Antibody design against a dynein light chain

The target is a dynein light chain from Mirini, or possibly one domain of it: MSFSAPPEKSETSVKEELAADTQDPSVTQFQEAQITVTAEEVVEIIKRSILFGINEEEVYCPEKLTKWCTNITEECIQRLADLKKPFKYIVFCDVGQNFGNGIHHTLTTYWDRLKDRVFTQAWTNQTIIAIVTVIAVCTEITRDTMM

The starting antibody Fv, with each chain numbered sequentially, is: VH: QVQLQESGAELVRPGASVKLSCKASGYDFTLYHINWVKQRPGQGLEWIGNIRPRRGEANYNQKFKDKATLTVDKSSNTAYIQLSSPTSEDSAVYYCTRPSFDSPYWGQGTTLTVSA VL: DIQLTQSPALMSASPGEKVTMTCSASSSIVDAYWYQQKPRSSPKPWIYLASKRISGVPARFSGSGSGTSYSLTISSMEAEDAATYYCQQINPSSSTFGGGTKLELK

All structures and binding outcomes here are computed predictions, not measurements.

1. What happens when heavy-chain Gly26His is combined with light-chain Ser28Asp and Leu49Phe? Computed binding goes down sharply, and the starting design remains the parent. Gly26 in CDR-H1 and Ser28 in CDR-L1 have no lasting contact with the target, while Leu49 in CDR-L2 packs against target Arg48. The mutant cannot be placed reliably on the target, so there are no new contacts to compare. A rigid phenylalanine ring might crowd Arg48, or losing glycine might strain CDR-H1, but these possibilities cannot be separated.

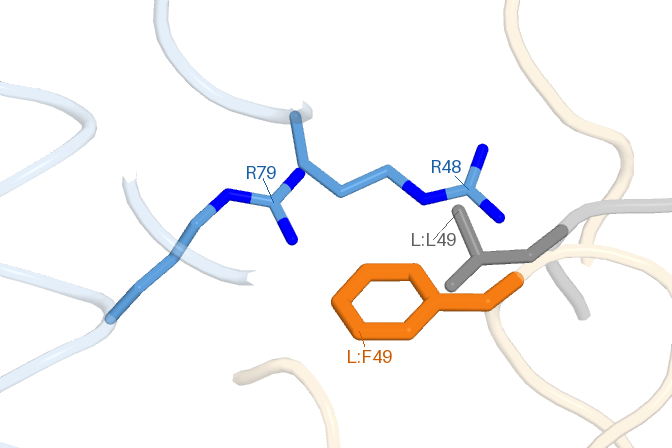
Light-chain Leu49Phe is shown near target Arg48 and Arg79, with the old side chain gray, the new one orange and the target's residues blue. Dashes in these pictures mark polar contacts in a single prediction; the text goes by what most predictions agree on, which may be fewer bonds.

2. How does the antibody fare with heavy-chain Phe101Gln and light-chain Asn91Lys? This mutant is expected to be a stronger binder and becomes the parent. In CDR-H3, Phe101 packs against target Arg79, whereas Gln101 forms a hydrogen bond to it. An amide is a plausible partner for such a polar, charged group. In CDR-L3, residue 91 only grazes target Phe52 as either asparagine or lysine. The visible change is therefore at 101, although the gain belongs to the pair.

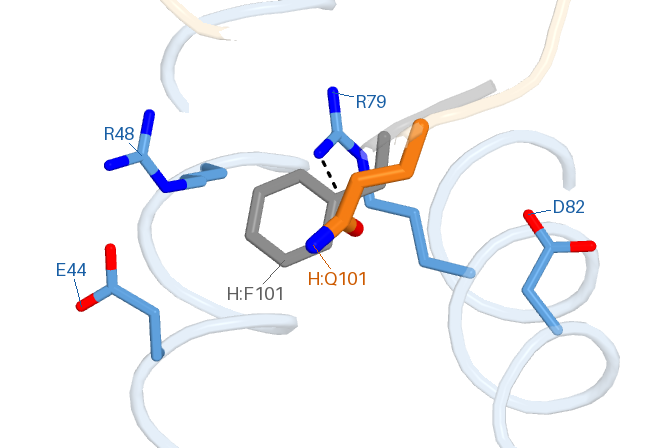
Heavy-chain Phe101Gln is shown with target Glu44, Arg48, Arg79 and Asp82.

3. What do light-chain Ile90Ser and Pro92Leu do in CDR-L3? Computed binding goes up, and both edits are carried forward. Residue 90 stays at the margin of target Phe52, and Leu92 lies against target Phe52 and Asn71, as the proline did. Leucine offers a flexible nonpolar side chain and a backbone NH that proline lacks, which may help the loop settle on Phe52. Elsewhere, heavy-chain Arg52 gains a salt bridge to target Glu75, and heavy-chain Arg55 packs against target Thr70, so the benefit may be spread across the interface.

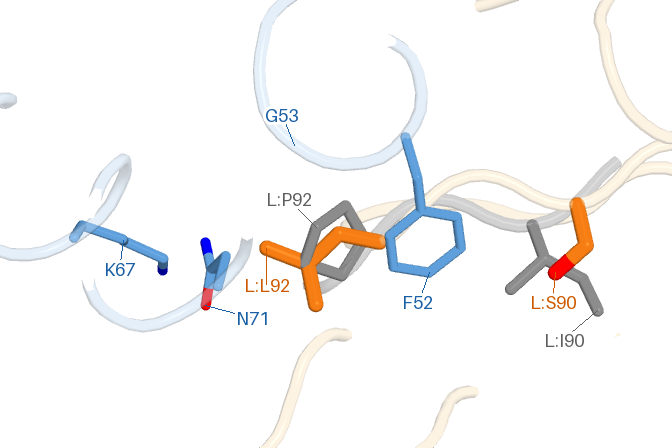
Light-chain Pro92Leu and Ile90Ser are shown with target Phe52, Gly53, Lys67 and Asn71.

4. What comes of heavy-chain His33Leu alone, in CDR-H1? The edit is computed to be favorable and joins the parent. His33 only brushes target Gln78, but Leu33 packs against target Phe52, so both antibody chains now press on this helical residue. Covering an aromatic ring with a nonpolar side chain is the likely benefit. The gain comes despite the loss of the contacts that heavy-chain Arg52 and Arg55 had just made with target Glu75 and Thr70.

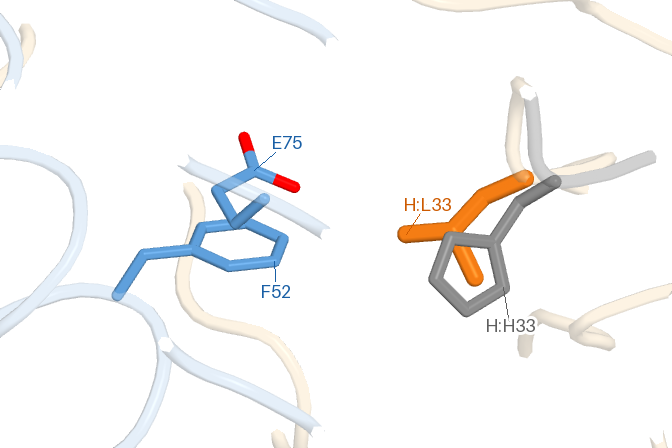
Heavy-chain His33Leu is shown with target Phe52 and Glu75.

5. Where do heavy-chain Arg52His and Glu57Gln, together with light-chain Lys91Arg, take the design? The mutant is expected to be a much weaker binder, and the parent stays. In CDR-H2, Arg52 has a salt bridge to target Glu74; histidine keeps the packing there but offers a hydrogen bond in its place. Glu57 has a salt bridge to target Lys67, which neutral glutamine hardly reaches. Light-chain Lys91, which in this parent hydrogen-bonds to the backbone of target Leu51, becomes an arginine that merely skims that area and the adjoining loop. Each edit weakens or removes a polar contact, and any of them could contribute.

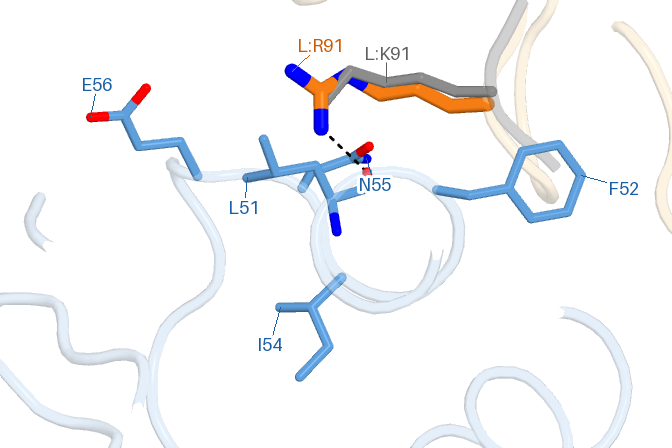
Light-chain Lys91Arg is shown with target Leu51, Phe52, Ile54, Asn55 and Glu56.

6. What is the effect of heavy-chain Tyr32Phe and Ser100Thr with light-chain Ser93Tyr? Computed binding goes down, so none is kept. Tyr32 in CDR-H1 and Ser100 in CDR-H3 both hydrogen-bond to target Asp82, and their replacements only pack against it. Phenylalanine has no hydroxyl, and threonine's extra methyl may turn its hydroxyl away. Heavy-chain Leu31 and Arg55 also lose contacts with target Gln78 and Asn71, respectively. In return, Tyr93 in CDR-L3 hydrogen-bonds to Asn71, where serine only grazed target Asn55, and heavy-chain Arg98 gains a salt bridge to Asp82. The balance suggests that the two hydroxyl bonds to Asp82 are hard to replace.

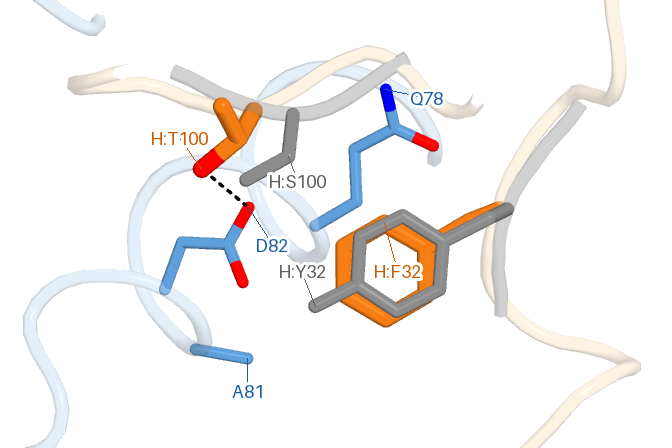
Heavy-chain Tyr32Phe and Ser100Thr are shown with target Gln78, Ala81 and Asp82.

7. Does heavy-chain Asp102Tyr, in CDR-H3, make a difference? Computed binding is essentially unchanged, and the parent keeps its aspartate. Asp102 makes only glancing contact with target Lys84, while tyrosine packs against target Asp82 and Leu83. Removing a negative charge near Asp82 and adding surface contact both sound useful, yet these contacts do not translate into a predicted gain.

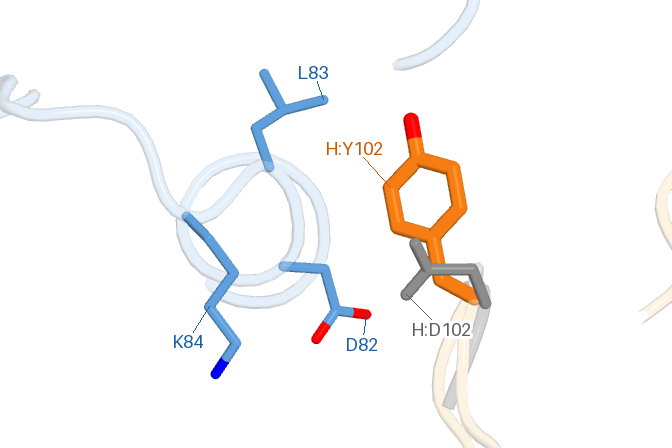
Heavy-chain Asp102Tyr is shown with target Asp82, Leu83 and Lys84.

8. How is heavy-chain Leu31Tyr received in CDR-H1? It is computed to be unfavorable and is dropped. Leucine rests on target Ile77 and Gln78, and tyrosine keeps only Ile77. The contacts alone do not settle the cause, but a long, flat ring may fit this patch of helix less well than a compact aliphatic side chain.

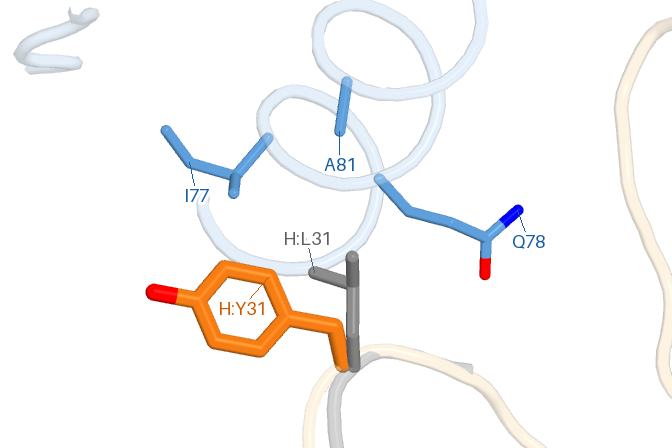
Heavy-chain Leu31Tyr is shown with target Ile77, Gln78 and Ala81.

9. What follows from heavy-chain Glu57Ser and Pro99Gly? The mutant is expected to be a weaker binder, leaving the parent in place. Serine at 57 gives up the salt bridge to target Lys67 and finds no steady partner. Residue 99 in CDR-H3 hardly touches target Gln78 in either form, but the nearby backbone hydrogen bond from heavy-chain Gln101 to target Asp82 disappears, while heavy-chain Arg55 regains target Thr70. Swapping rigid proline for flexible glycine may loosen CDR-H3, though this mutant cannot assign the loss to either edit.

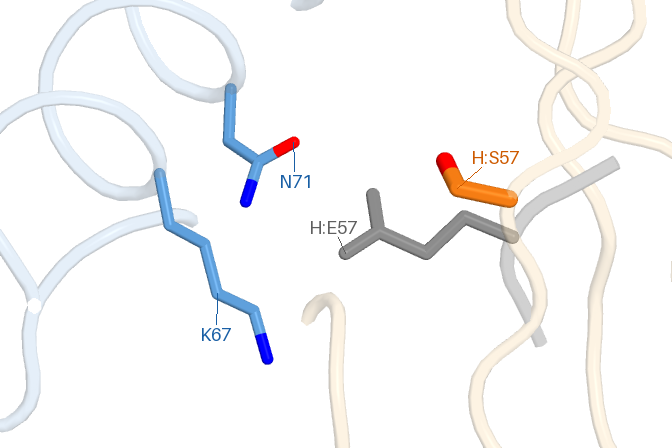
Heavy-chain Glu57Ser is shown with target Lys67 and Asn71.

10. And what about heavy-chain Pro99Phe by itself? Computed binding goes down, and proline stays. Phenylalanine reaches target Phe52, heavy-chain Arg55 packs against target Thr70, and heavy-chain Asn59 hydrogen-bonds to target Lys67. Against that, heavy-chain Arg54 loses its salt bridge to target Glu74, and the Gln101 backbone again lets go of target Asp82. That backbone bond is lost with both a tiny and a large replacement, suggesting that Pro99 serves by holding the loop's shape.

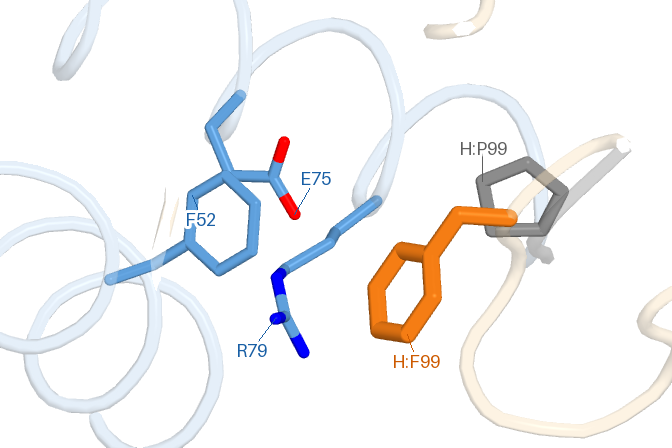
Heavy-chain Pro99Phe is shown with target Phe52, Glu75 and Arg79.

11. What results from pairing heavy-chain Tyr32Asn with light-chain Asp31Gln? The pair is computed to be strongly unfavorable and is set aside. In the parent, Tyr32 packs against target Gln78 and hydrogen-bonds to target Asp82, while Asp31 in CDR-L1 forms salt bridges with target Arg48 and Arg79. No dependable binding position emerges for the mutant. Asparagine is much shorter than tyrosine and glutamine has no charge, so two anchors may be failing at once.

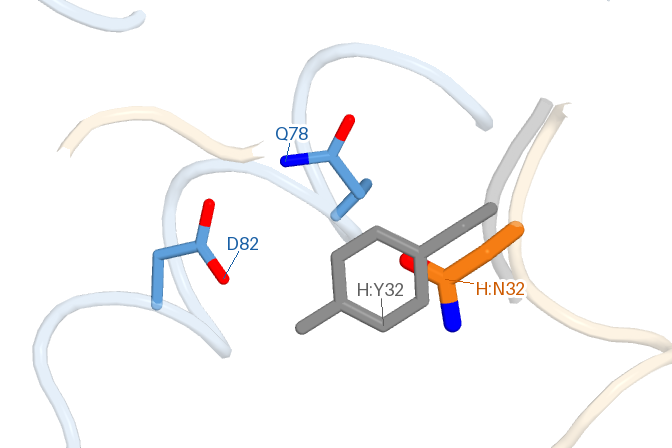
Heavy-chain Tyr32Asn is shown with target Gln78 and Asp82, with the mutant laid onto the parent's pose.

12. How do heavy-chain Arg55Gln and light-chain Asp31Ile and Leu92Asp work out? Computed binding falls steeply, and the parent is retained. Arg55 in CDR-H2 has a hydrogen bond to target Asn71 and a salt bridge to target Glu74, and Asp31 pairs with the target's two arginines. Leu92 packs against target Phe52 and Asn71 and shares a backbone-to-backbone hydrogen bond with Phe52. The mutant's placement is too uncertain to read. Presumably it suffers from removing two complementary charges and putting a new charge beside an aromatic ring, in unknown proportions.

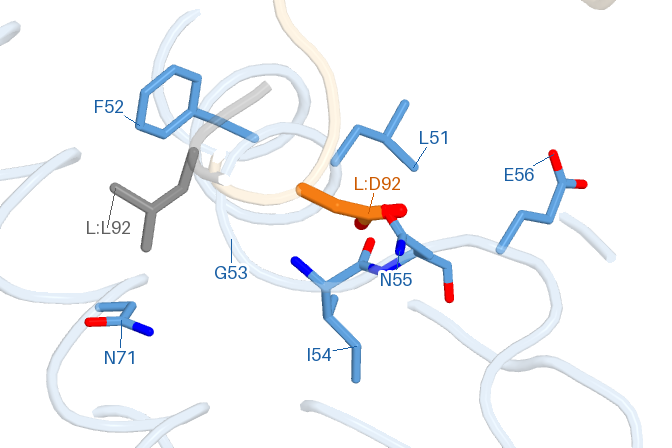
Light-chain Leu92Asp is shown with target Leu51, Phe52, Asn71 and nearby residues, with the mutant laid onto the parent's pose.

13. What do heavy-chain Leu31Ile, Arg54Ile and Glu57Ser amount to together? This mutant is expected to be a stronger binder and becomes the parent. Ile31 packs against target Ile77 but no longer Gln78. In CDR-H2, Ile54 and Ser57 give up the salt bridges to target Glu74 and Lys67, and Arg55 loses its hydrogen bond to target Asn71. Other heavy-chain residues gain: Tyr32 hydrogen-bonds to the backbone of target Asp82, the Leu33 backbone bonds to target Gln78, and Arg52 recovers its salt bridge to target Glu75. The loops may be seating better against the helix, though no single edit can take the credit. Evidently the two lost bridges are dispensable here, and lost Gln78 packing is unlikely to explain the Leu31Tyr result on its own.

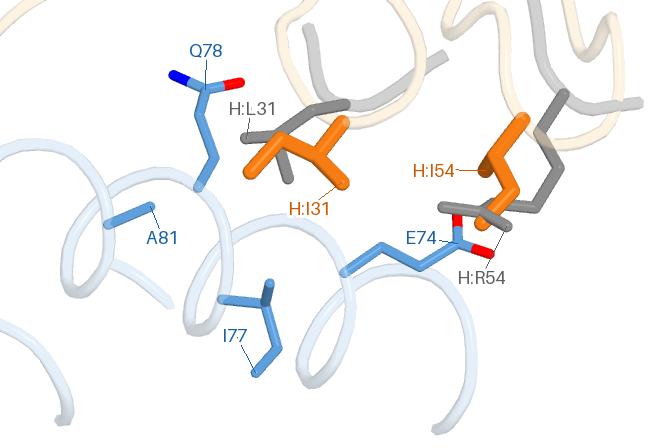
Heavy-chain Leu31Ile and Arg54Ile are shown with target Glu74, Ile77, Gln78 and Ala81.

14. What happens with heavy-chain Ile54Thr and Arg98Ser plus light-chain Leu92Tyr? The combination is computed to be highly unfavorable, and the parent stands. Ile54 and Arg98, the latter at the base of CDR-H3, only graze target Glu74 and Asp82, and their replacements have no steady contact. Tyr92 leaves target Phe52 and Asn71 and just brushes target Thr145 as the antibody shifts position. Heavy-chain Tyr32 loses its bond to the Asp82 backbone, and heavy-chain Arg55 leaves target Thr70. Tyrosine may be too bulky for the leucine's site, or Arg98 may support its loop.

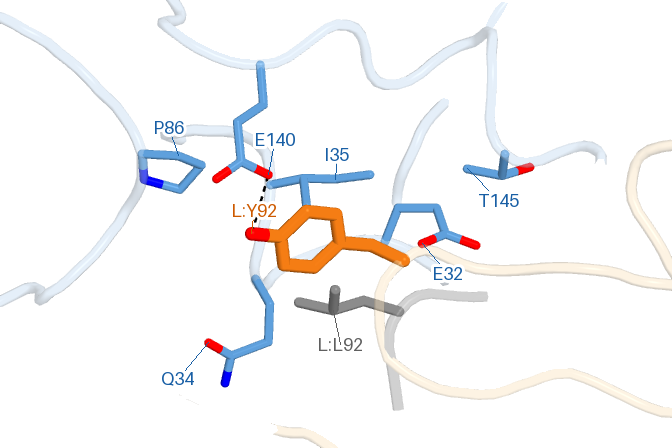
Light-chain Leu92Tyr is shown with target Glu32, Gln34, Ile35, Pro86, Glu140 and Thr145, with the parent laid onto the mutant's pose.

The best design is mutant 13, which has a confidently predicted interface and is expected to bind far more strongly than the starting antibody. It carries heavy-chain Leu31Ile, His33Leu, Arg54Ile, Glu57Ser and Phe101Gln, and light-chain Ile90Ser, Asn91Lys and Pro92Leu.

Its sequence is: VH: QVQLQESGAELVRPGASVKLSCKASGYDFTIYLINWVKQRPGQGLEWIGNIRPIRGSANYNQKFKDKATLTVDKSSNTAYIQLSSPTSEDSAVYYCTRPSQDSPYWGQGTTLTVSA VL: DIQLTQSPALMSASPGEKVTMTCSASSSIVDAYWYQQKPRSSPKPWIYLASKRISGVPARFSGSGSGTSYSLTISSMEAEDAATYYCQQSKLSSSTFGGGTKLELK

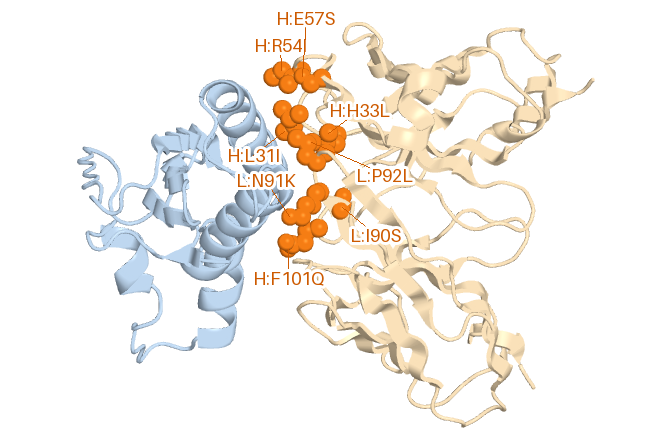
The final complex is shown with the target pale blue, the binder pale orange and the side chains that differ from the start as orange spheres.

What, then, does this target want? The predictions favor aliphatic side chains on its nonpolar helical residues: leucines at heavy-chain 33 and light-chain 92 against target Phe52, isoleucine at heavy-chain 31 against target Ile77, and light-chain Val30 against target Leu51. Of the retained edits, only His33Leu is tested alone.

Around these, the favored design matches the target's polar groups. Target Asp82 takes hydrogen bonds from the hydroxyls of heavy-chain Tyr32 and Ser100 and from the Gln101 backbone, probably positioned by Pro99. Target Glu75 and Glu74 pair with heavy-chain Arg52 and Arg55, while target Arg48 pairs with light-chain Asp31 and packs against light-chain Leu49. Heavy-chain 54 and 57 can do without their charges, and heavy-chain 102 accepts aspartate or tyrosine.

The predictions argue against tyrosine at heavy-chain 31 and against replacing Pro99. With less certainty, because those edits come in groups, they also discourage removing the hydroxyl bonds to Asp82, neutralizing heavy-chain Arg52, Arg55 or light-chain Asp31, and placing an acidic or bulky aromatic side chain at light-chain 92.